Mutations in a minibinder against a YkgJ family cysteine cluster protein

The target was a YkgJ family cysteine cluster protein from Bacillota, or possibly one domain of it: MGDLPCKGCKGLCCGPVPISERELRHIKKHIKKMPAKRRDSLKNQQRFLGTCIFFDEANDCCGIHPVRPAICRAFGHHQNLVCFRKPEAASAKTYYPDEKAVGTLSIDFTWKDFG

The starting design was a 74-residue minibinder: SPFDTDFSNMSPKEVIEKSKEILEEAMDGGGTPEEMRKILKFLQNAFKKHGLSDLDLLFMPNQRHLNVLKRRAQ

Backbone model:
Amino acid sequence: MGDLPCKGCKGLCCGPVPISERELRHIKKHIKKMPAKRRDSLKNQQRFLGTCIFFDEANDCCGIHPVRPAICRAFGHHQNLVCFRKPEAASAKTYYPDEKAVGTLSIDFTWKDFG
Amino acid sequence: SPFDTDFSNMSPKEVIEKSKEILEEAMDGGGTPEEMRKILKFLQNAFKKHGLSDLDLLFMPNQRHLNVLKRRAQ
């Protein structure tokens, strides 16, 4: 049920998203554990403009899936965050952020800020 | 250049619609991820000046993805 049709999607919903300080810390910790080859693969891939810096184009998935920000975890399951390829997965609930953002991933925080 | 856009005499609704146009052109045109980041930062400042929520801007990339998805389905 929580499965979205991300295979073949090429990250159409993976754009810049707000993150909290806690989420930023979690992402930084995850990136430090990532093998260098894996980091370079994500950093150096060609992506559509506006796509999240952590999107994994080769595998059609989030390259930091275990530590995805809350809005990314909620995507596709709320009326204001509908997956374009499976709109029926959205509930009638509206997503609201629980934590104050410290910036926008892929805009305020880029690969220069990780690693 | 999208950075020459003057939002000062626009209503909040007009700012939103113009921002959608700017983002779609940038996504369909050539350019770099850094250029897109600059555009999004420029739009964030315009939203702030017009009392618009950050959430209104955050959902614009998703709307662009919806348009792309609709074209691909045809």
């Amino acid at each position: 049920m929580g499965d979205l049709p991300c295979k073949g999607c090429k990250g159409l919903c993976c754009g810049p998203v707000p993150i909290s300080e806690r989420e930023l810390r979690h992402i930084k910790k995850h990136i430090k554990k990532m093998p260098a080859k894996r980091r370079d693969s994500l950093k150096n891939q060609q992506r559509f403009l506006g796509t999240c810096i952590f999107f994994d184009e080769a595998n059609d998935c989030c390259g930091i899936h275990p530590v995805r920000p809350a809005i990314c975890r909620a995507f596709g399951h709320h009326q204001n965050l509908v997956c374009f390829r499976k709109p029926e997965a959205a509930s009638a609930k509206t997503y609201y952020p629980d934590e104050k953002a410290v910036g926008t991933l892929s805009i305020d925080f880029t690969w220069k800020d990780f690693g | 250049s999208p950075f020459d856009t003057d939002f000062s005499n626009m209503s909040p609704k007009e700012v939103i619609e113009k921002s959608k146009e700017i983002l779609e052109e940038a996504m369909d045109g050539g350019g770099t991820p850094e250029e897109m980041r600059k555009i999004l930062k420029f739009l964030q400042n315009a939203f702030k000046k017009h009392g618009l929520s950050d959430l209104d801007l955050l959902f614009m990339p998703n709307q662009r993805h919806l348009n792309v998805l609709k074209r691909r389905a045809q």

The site consisted mostly of target loops. Binder helix 2 lay against target Leu49 and the stretch from Thr104 to Thr110, which includes the acidic Asp108. Binder helix 3 met the hydrophobic target residues Leu12, Leu81 and Phe84. All structures were predicted, and all outcomes were computed from their interfaces rather than measured. Each variant was made from, and compared with, the working design, meaning the best design up to that point. Mutations were always in the binder.

1. Leu55Phe enlarged a helix 3 residue that had no consistent contact with the target. Predicted binding was essentially unchanged, and the leucine stayed. The phenylalanine reached target Ile71, while binder Arg37 lost contact with target Thr110. Simply bringing an aromatic ring against this hydrophobic surface was apparently not enough.

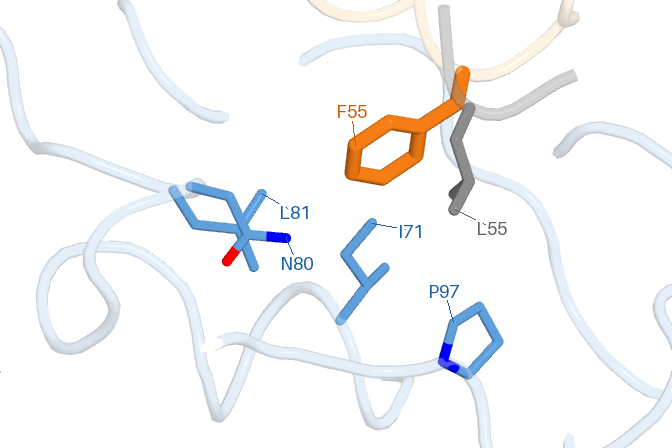
Leu55Phe is shown near target Ile71, Leu81 and Pro97, with the old side chain gray, the new one orange and target residues blue. These views use one predicted model apiece and draw its polar contacts as dashes; the text counts only contacts that most of the models share.

2. Lys41Asn and Gln44Ser shortened two polar residues on helix 2. Lys41 had rested on target Ile107 and formed a salt bridge with Asp108, and Gln44 had hydrogen-bonded to target Thr104. Predicted affinity fell, and the pair was dropped. The variant could not be placed reliably on the target, so its contacts were unknown. Loss of the positive charge and of side-chain reach was a plausible cause, though the two mutations were not separated.

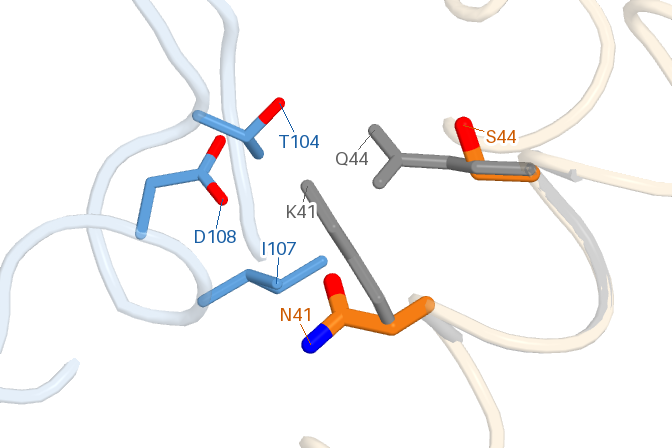
Lys41Asn and Gln44Ser are laid onto the earlier design's pose, beside target Thr104, Ile107 and Asp108.

3. Arg37Tyr replaced a helix 2 arginine that lay along target Ser106, Ile107 and Thr110. The mutation was expected neither to help nor to hurt, and it was not kept. The binder shifted, with the tyrosine touching target Gly50, Ile53, Ser106 and Ile107 and hydrogen-bonding to the Thr51 backbone. Binder Leu58 also reached target Thr104, and binder Phe59 reached target Val17. One arrangement seemed to have been exchanged for another of similar quality.

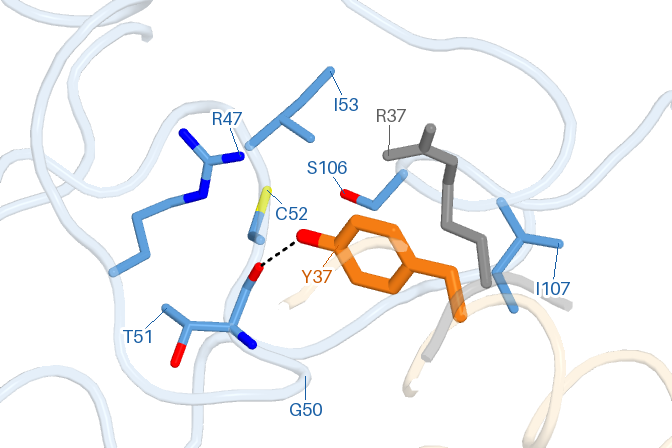
Arg37Tyr is shown with target Gly50, Thr51, Ile53, Ser106 and Ile107.

4. His65Trp altered a helix 3 histidine that touched target Leu12 and hydrogen-bonded to its backbone. Predicted affinity held about level, so the working design remained the starting one. The tryptophan leaned on target Phe48 instead of Leu12, and binder Arg37 parted from target Thr110. The new aromatic contact may only have made up for what was lost.

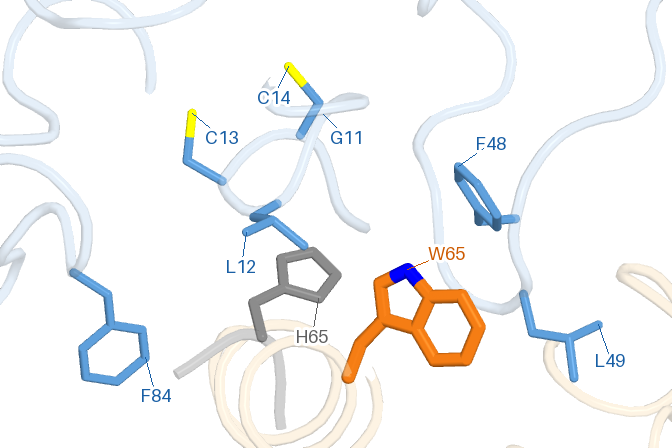
His65Trp is shown with target Leu12, Phe48, Leu49 and Phe84.

5. Leu55Ile and Pro61His changed two helix 3 residues, neither of which had steadily engaged the target. Together they were predicted to boost binding greatly, and the variant became the working design. Ile55 settled among target Ile71, Leu81, Tyr95 and Pro97, and His61 lay against target Pro16 and Gly50. Binder Asp54 gained target Pro18 and binder Leu58 gained target Gly15 and Pro16, although binder Arg37 left target Thr110. The beta-branched isoleucine probably suited the shape of the hydrophobic pocket. Removing proline, which lacks a backbone amide hydrogen, may also have let the helix seat better. Neither mutation could be credited alone.

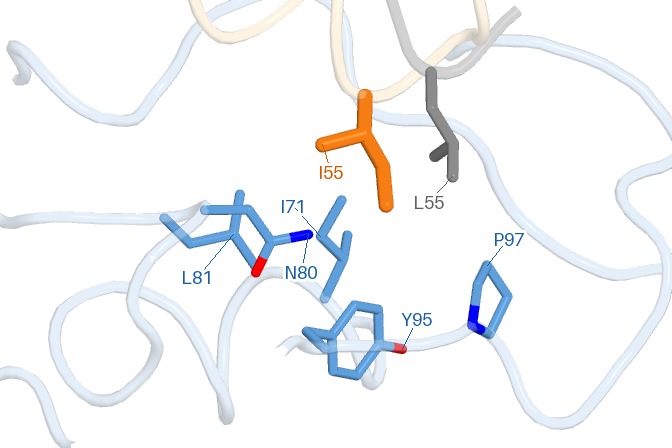
Leu55Ile is shown with target Ile71, Leu81, Tyr95 and Pro97.

6. Met27Val and Arg64Met came next. Met27, on helix 1, had touched target Phe48, whereas Arg64, on helix 3, had no regular partner on the target. Predicted binding was improved, and both mutations were carried forward. Val27 contacted target Phe48 and Leu49, and Met64 joined it on Phe48. Binder Leu58 lost target Phe75, and binder Asn62 lost a hydrogen bond to the target Leu12 backbone. Better nonpolar cover of the Phe48 region may have outweighed those losses, but each mutation's share was unresolved.

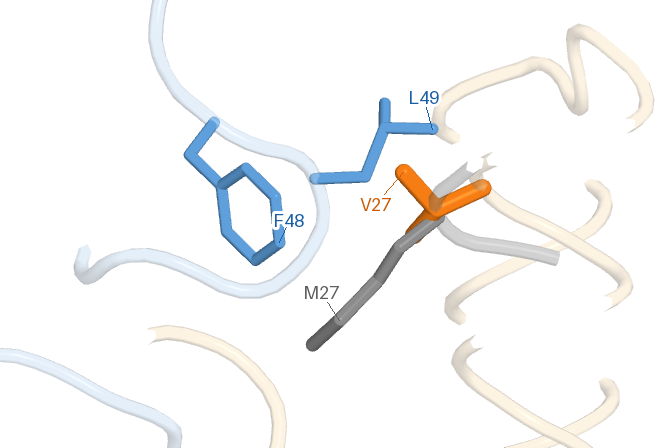
Met27Val is shown with target Phe48 and Leu49.

7. Leu58Met was paired with His61Tyr. Leu58 had lain over target Gly15, Pro16 and Val17, while His61 had touched target Pro16, Phe48 and Gly50 and hydrogen-bonded to the Leu49 backbone. There was no appreciable change in predicted binding, and neither was adopted. Both new residues kept those contacts. Met58 added target Ile71 and Phe75, and Tyr61 added packing against target Gly15, Leu49 and Thr51, with hydrogen bonds to Thr51. The contacts did not explain why this broader interface brought no benefit.

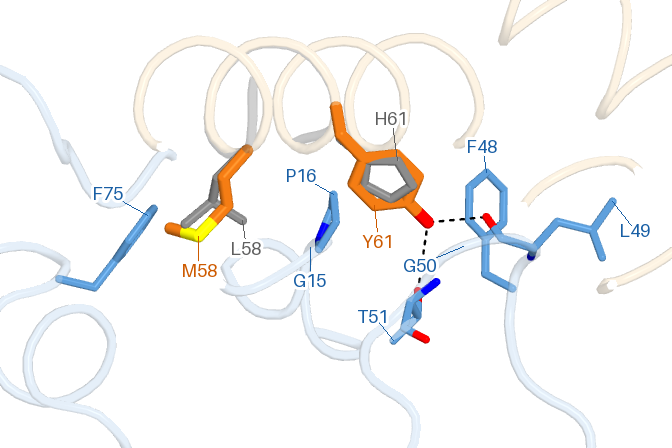
Leu58Met and His61Tyr are shown with target Gly15, Pro16, Phe48, Thr51 and Phe75.

8. His65Arg put a long, charged side chain where histidine now touched target Leu12 and Phe48. Predicted affinity neither rose nor fell appreciably, and histidine was retained. The arginine stayed on target Phe48 and hydrogen-bonded to Thr51 and the backbones of Lys10 and Gly11. Both it and binder Leu69 were out of contact with target Leu12, so the polar gains may have been offset by lost hydrophobic packing.

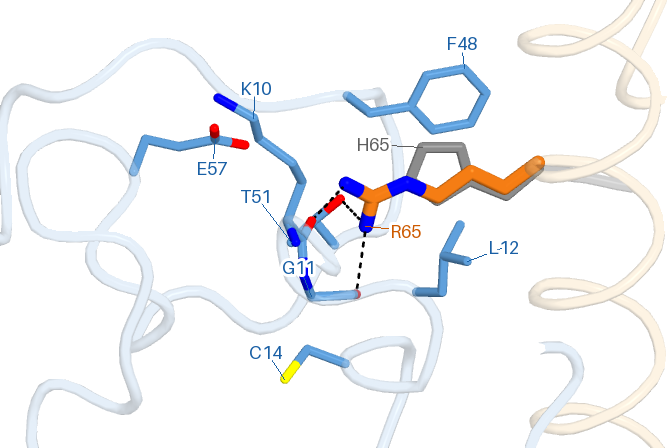
His65Arg is shown with target Lys10, Gly11, Leu12, Phe48 and Thr51.

9. Asn62Met and His65Ala were made together. Asn62 had sat against target Leu12, Cys13 and Phe84, and His65 against target Leu12 and Phe48. The pair was predicted to diminish binding and was set aside. Met62 kept target Leu12 but traded Cys13 and Phe84 for Phe75, while Ala65 only grazed target Leu12 and Leu49. Among other shifts, binder Phe59 lost target Val82 and binder His61 lost target Phe48. A poorer fit at position 62, a gap at position 65, or both could have been responsible.

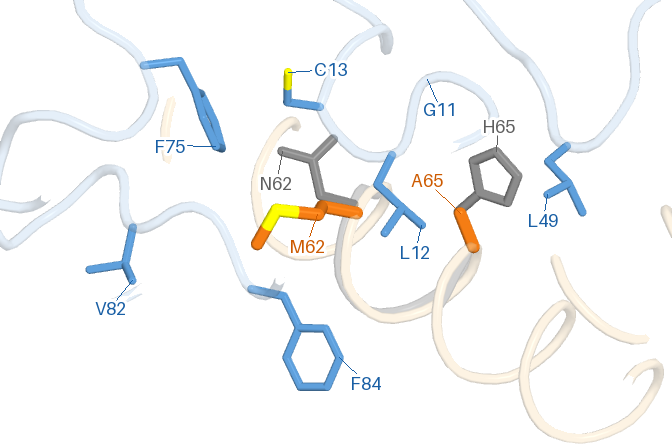
Asn62Met and His65Ala are shown with target Leu12, Cys13, Leu49, Phe75 and Phe84.

10. Val27Ala trimmed the helix 1 residue that met target Phe48 and Leu49. Predicted binding was much the same, and valine stayed. Alanine still reached target Phe48 but no longer Leu49, which suggested that side-chain bulk at this position mattered little.

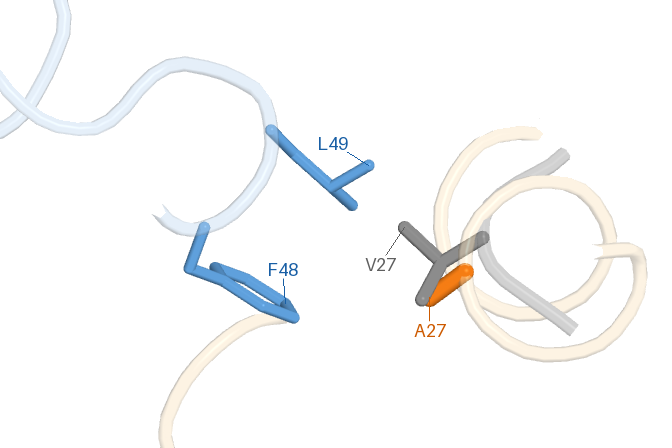
Val27Ala is shown with target Phe48 and Leu49.

11. Gln44Glu was combined with His65Trp. Gln44 had hydrogen-bonded to target Thr104, and His65 had bridged target Leu12 and Phe48. This combination was expected to hurt, and it was rejected. Glu44 kept the hydrogen bond but brought a negative charge close to target Asp108. Trp65 kept the histidine's partners and added target Leu49, including a bond to its backbone. Binder Val27 and His61 both lost target Phe48, and Val27 lost Leu49 too. Charge repulsion was a likely cause, since His65Trp alone had been neutral in variant 4, although the tryptophan's neighbors had changed since then.

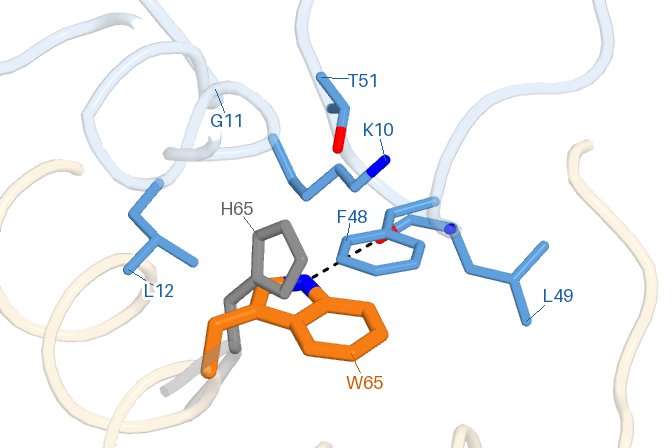
His65Trp is shown with target Leu12, Phe48, Leu49 and Thr51.

12. Asn62Phe and His65Trp placed large aromatic residues on successive turns of helix 3. Both old residues had touched target Leu12, with Asn62 also on target Cys13 and Phe84 and His65 on target Phe48. Predicted binding was reduced, leaving the working design as it was. The new residues preserved those contacts, Phe62 adding target Phe75 and Trp65 adding target Leu49. However, binder Phe59 lost target Phe84, and binder Val27 and His61 lost target Phe48. The rings may have made room for themselves at their neighbors' expense.

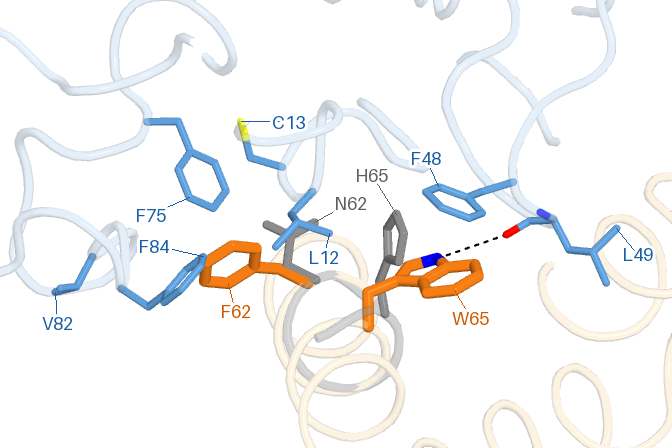
Asn62Phe and His65Trp are shown with target Leu12, Phe48, Leu49, Phe75 and Phe84.

13. His61Ser and Leu69Ala shrank two helix 3 side chains. His61 had contacted target Pro16, Phe48, Gly50 and the Leu49 backbone, and Leu69 had contacted target Lys10 and Leu12. Predicted affinity stayed roughly constant, and the variant was not taken forward. Ser61 retained only target Pro16, Ala69 had no lasting contact, and binder Leu58 regained target Phe75. Neither original side chain appeared essential, hinting that the gain in variant 5 owed more to Ile55 or to proline removal than to histidine itself.

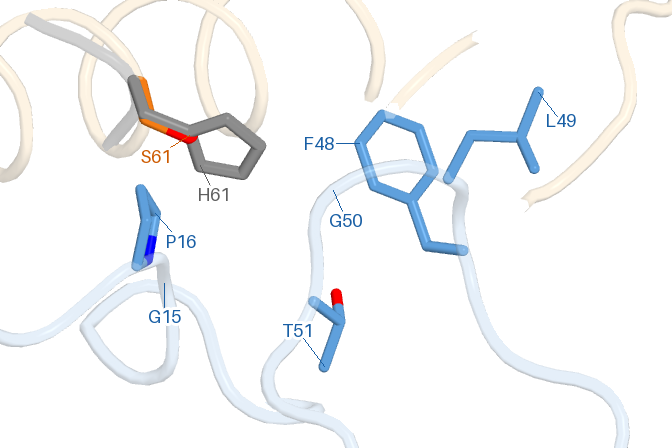
His61Ser is shown with target Pro16, Phe48, Leu49 and Gly50.

14. Leu57Gln and His65Val replaced a leucine that only brushed target Ile107 and the histidine on target Leu12 and Phe48. A fall in predicted affinity ruled the pair out. Each new residue had the same partners as its predecessor. Elsewhere, binder Ile55 lost target Leu81, binder Phe59 lost target Val82, and binder His61 exchanged target Phe48 for Gly15. The effect was perhaps indirect, since valine is a poor helix former and glutamine could have disturbed packing within the binder.

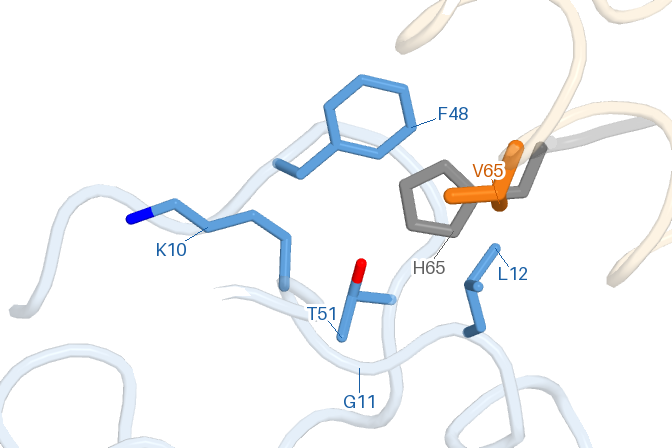
His65Val is shown with target Leu12, Phe48 and Thr51.

15. Pro33Arg changed a helix 2 proline that rested on target Leu49. It was predicted to leave binding about the same, so proline remained. The arginine kept that contact and hydrogen-bonded to the backbones of target Phe48 and Thr51, while binder Val27 lost target Leu49. Such bonds may barely have repaid the cost of ordering a flexible, well-hydrated side chain.

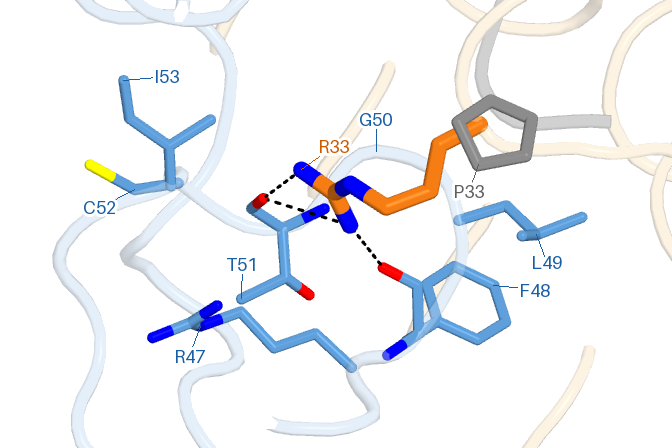
Pro33Arg is shown with target Phe48, Leu49 and Thr51.

16. Gly31Val added a side chain in the loop between helices 1 and 2, where glycine made only glancing contact with target Leu49. Predicted affinity rose, and this variant became the working design. Valine's contact with Leu49 was also marginal, so the contacts did not account for the gain. One possibility was that it stiffened the loop and steadied the adjoining helices.

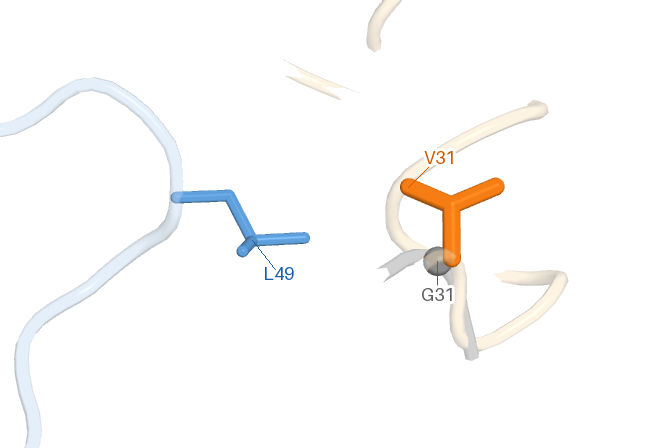
Gly31Val is shown with target Leu49.

17. Asn62Trp was paired with Val68Ile. Asn62 had met target Leu12, Cys13 and Phe84, and Val68 had met target Phe48. The mutations were predicted to diminish binding and were discarded. Ile68 remained on Phe48, and Trp62 added target Phe75, Val82 and Cys83 to the asparagine's partners. Binder Phe59 and Gln63 both lost target Phe84. Crowding at position 62 would also fit variants 9 and 12, although that position was never mutated alone.

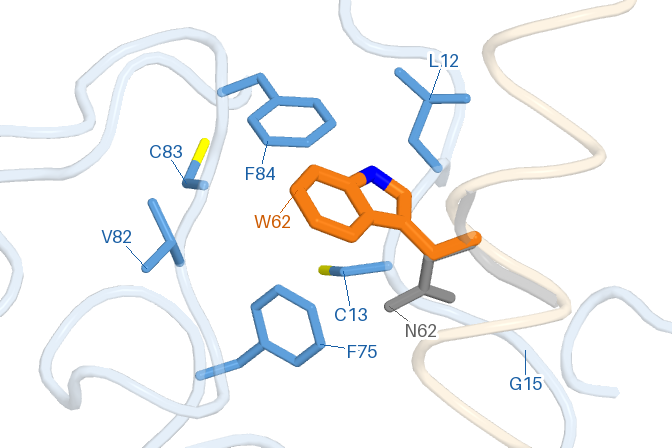
Asn62Trp is shown with target Leu12, Cys13, Phe75, Val82, Cys83 and Phe84.

18. Ile55Tyr replaced the isoleucine lodged among target Ile71, Leu81, Tyr95 and Pro97. Predicted binding was reduced, and isoleucine was kept. The tyrosine touched target Pro18, Ile71 and Pro97 but missed Leu81 and Tyr95. Binder Phe59 also lost target Val82, and binder Gln63 lost target Phe84. Like the phenylalanine in variant 1, the long, flat ring seemed unable to fill the pocket as isoleucine did.

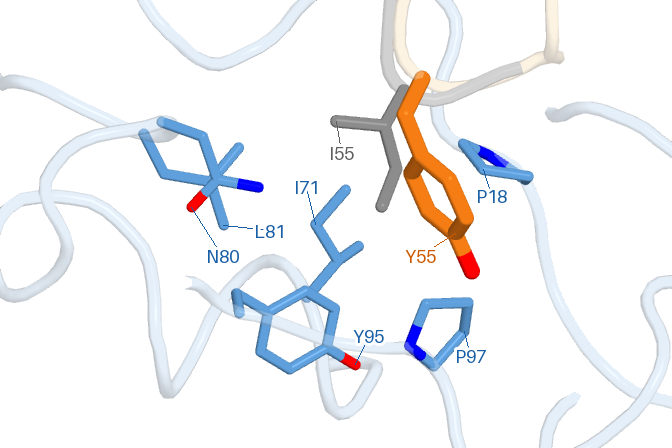
Ile55Tyr is shown with target Pro18, Ile71, Leu81, Tyr95 and Pro97.

The best design overall was variant 16, which carried Met27Val, Gly31Val, Leu55Ile, Pro61His and Arg64Met. Its predicted binding was greatly improved over the start, and its interface was modelled with confidence. Its sequence was: SPFDTDFSNMSPKEVIEKSKEILEEAVDGGVTPEEMRKILKFLQNAFKKHGLSDIDLLFMHNQMHLNVLKRRAQ

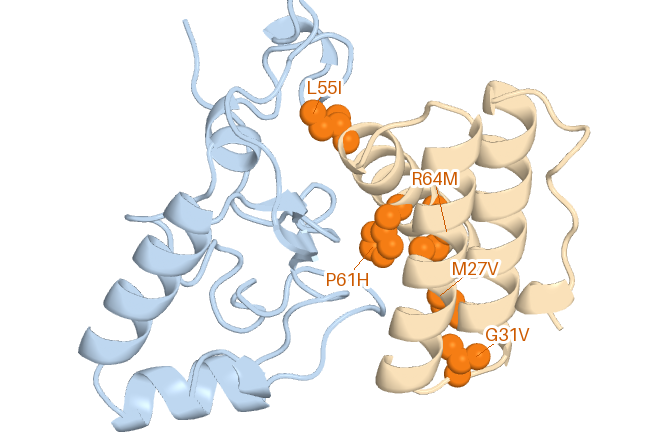
The whole final complex is shown with the target pale blue, the binder pale orange and the side chains that differ from the start as orange spheres.

The predictions favored a binder whose helix 3 covered the target's hydrophobic surface with side chains of matching shape. Position 55 was best served by a compact, branched isoleucine in the pocket of target Ile71, Leu81, Tyr95 and Pro97. Nonpolar binder Leu58 covered target Gly15 to Val17, and binder Phe59, Leu66 and Leu69 together covered target Leu81, Val82, Phe84 and Leu12. Around target Phe48 and Leu49, the favored arrangement was a largely nonpolar cluster of binder Val27, Pro33, Met36, Met64, His65 and Val68. Binder position 61 accepted histidine, tyrosine or serine in the combinations tried, and loop position 31 favored valine over glycine. On helix 2, the preferred polar contacts were a positive Lys41 facing target Asp108 and a neutral Gln44 bonded to target Thr104, beside binder Arg37 and Leu40 on target Ile107.

The predictions argued against tyrosine at binder position 55. Less certainly, because the mutations came in pairs, they also argued against large hydrophobic replacements for Asn62, small side chains at 65, shortening both 41 and 44, and a negative charge near target Asp108. They repeatedly gave no reward for additional contacts, particularly when neighboring residues lost their own hold on the target.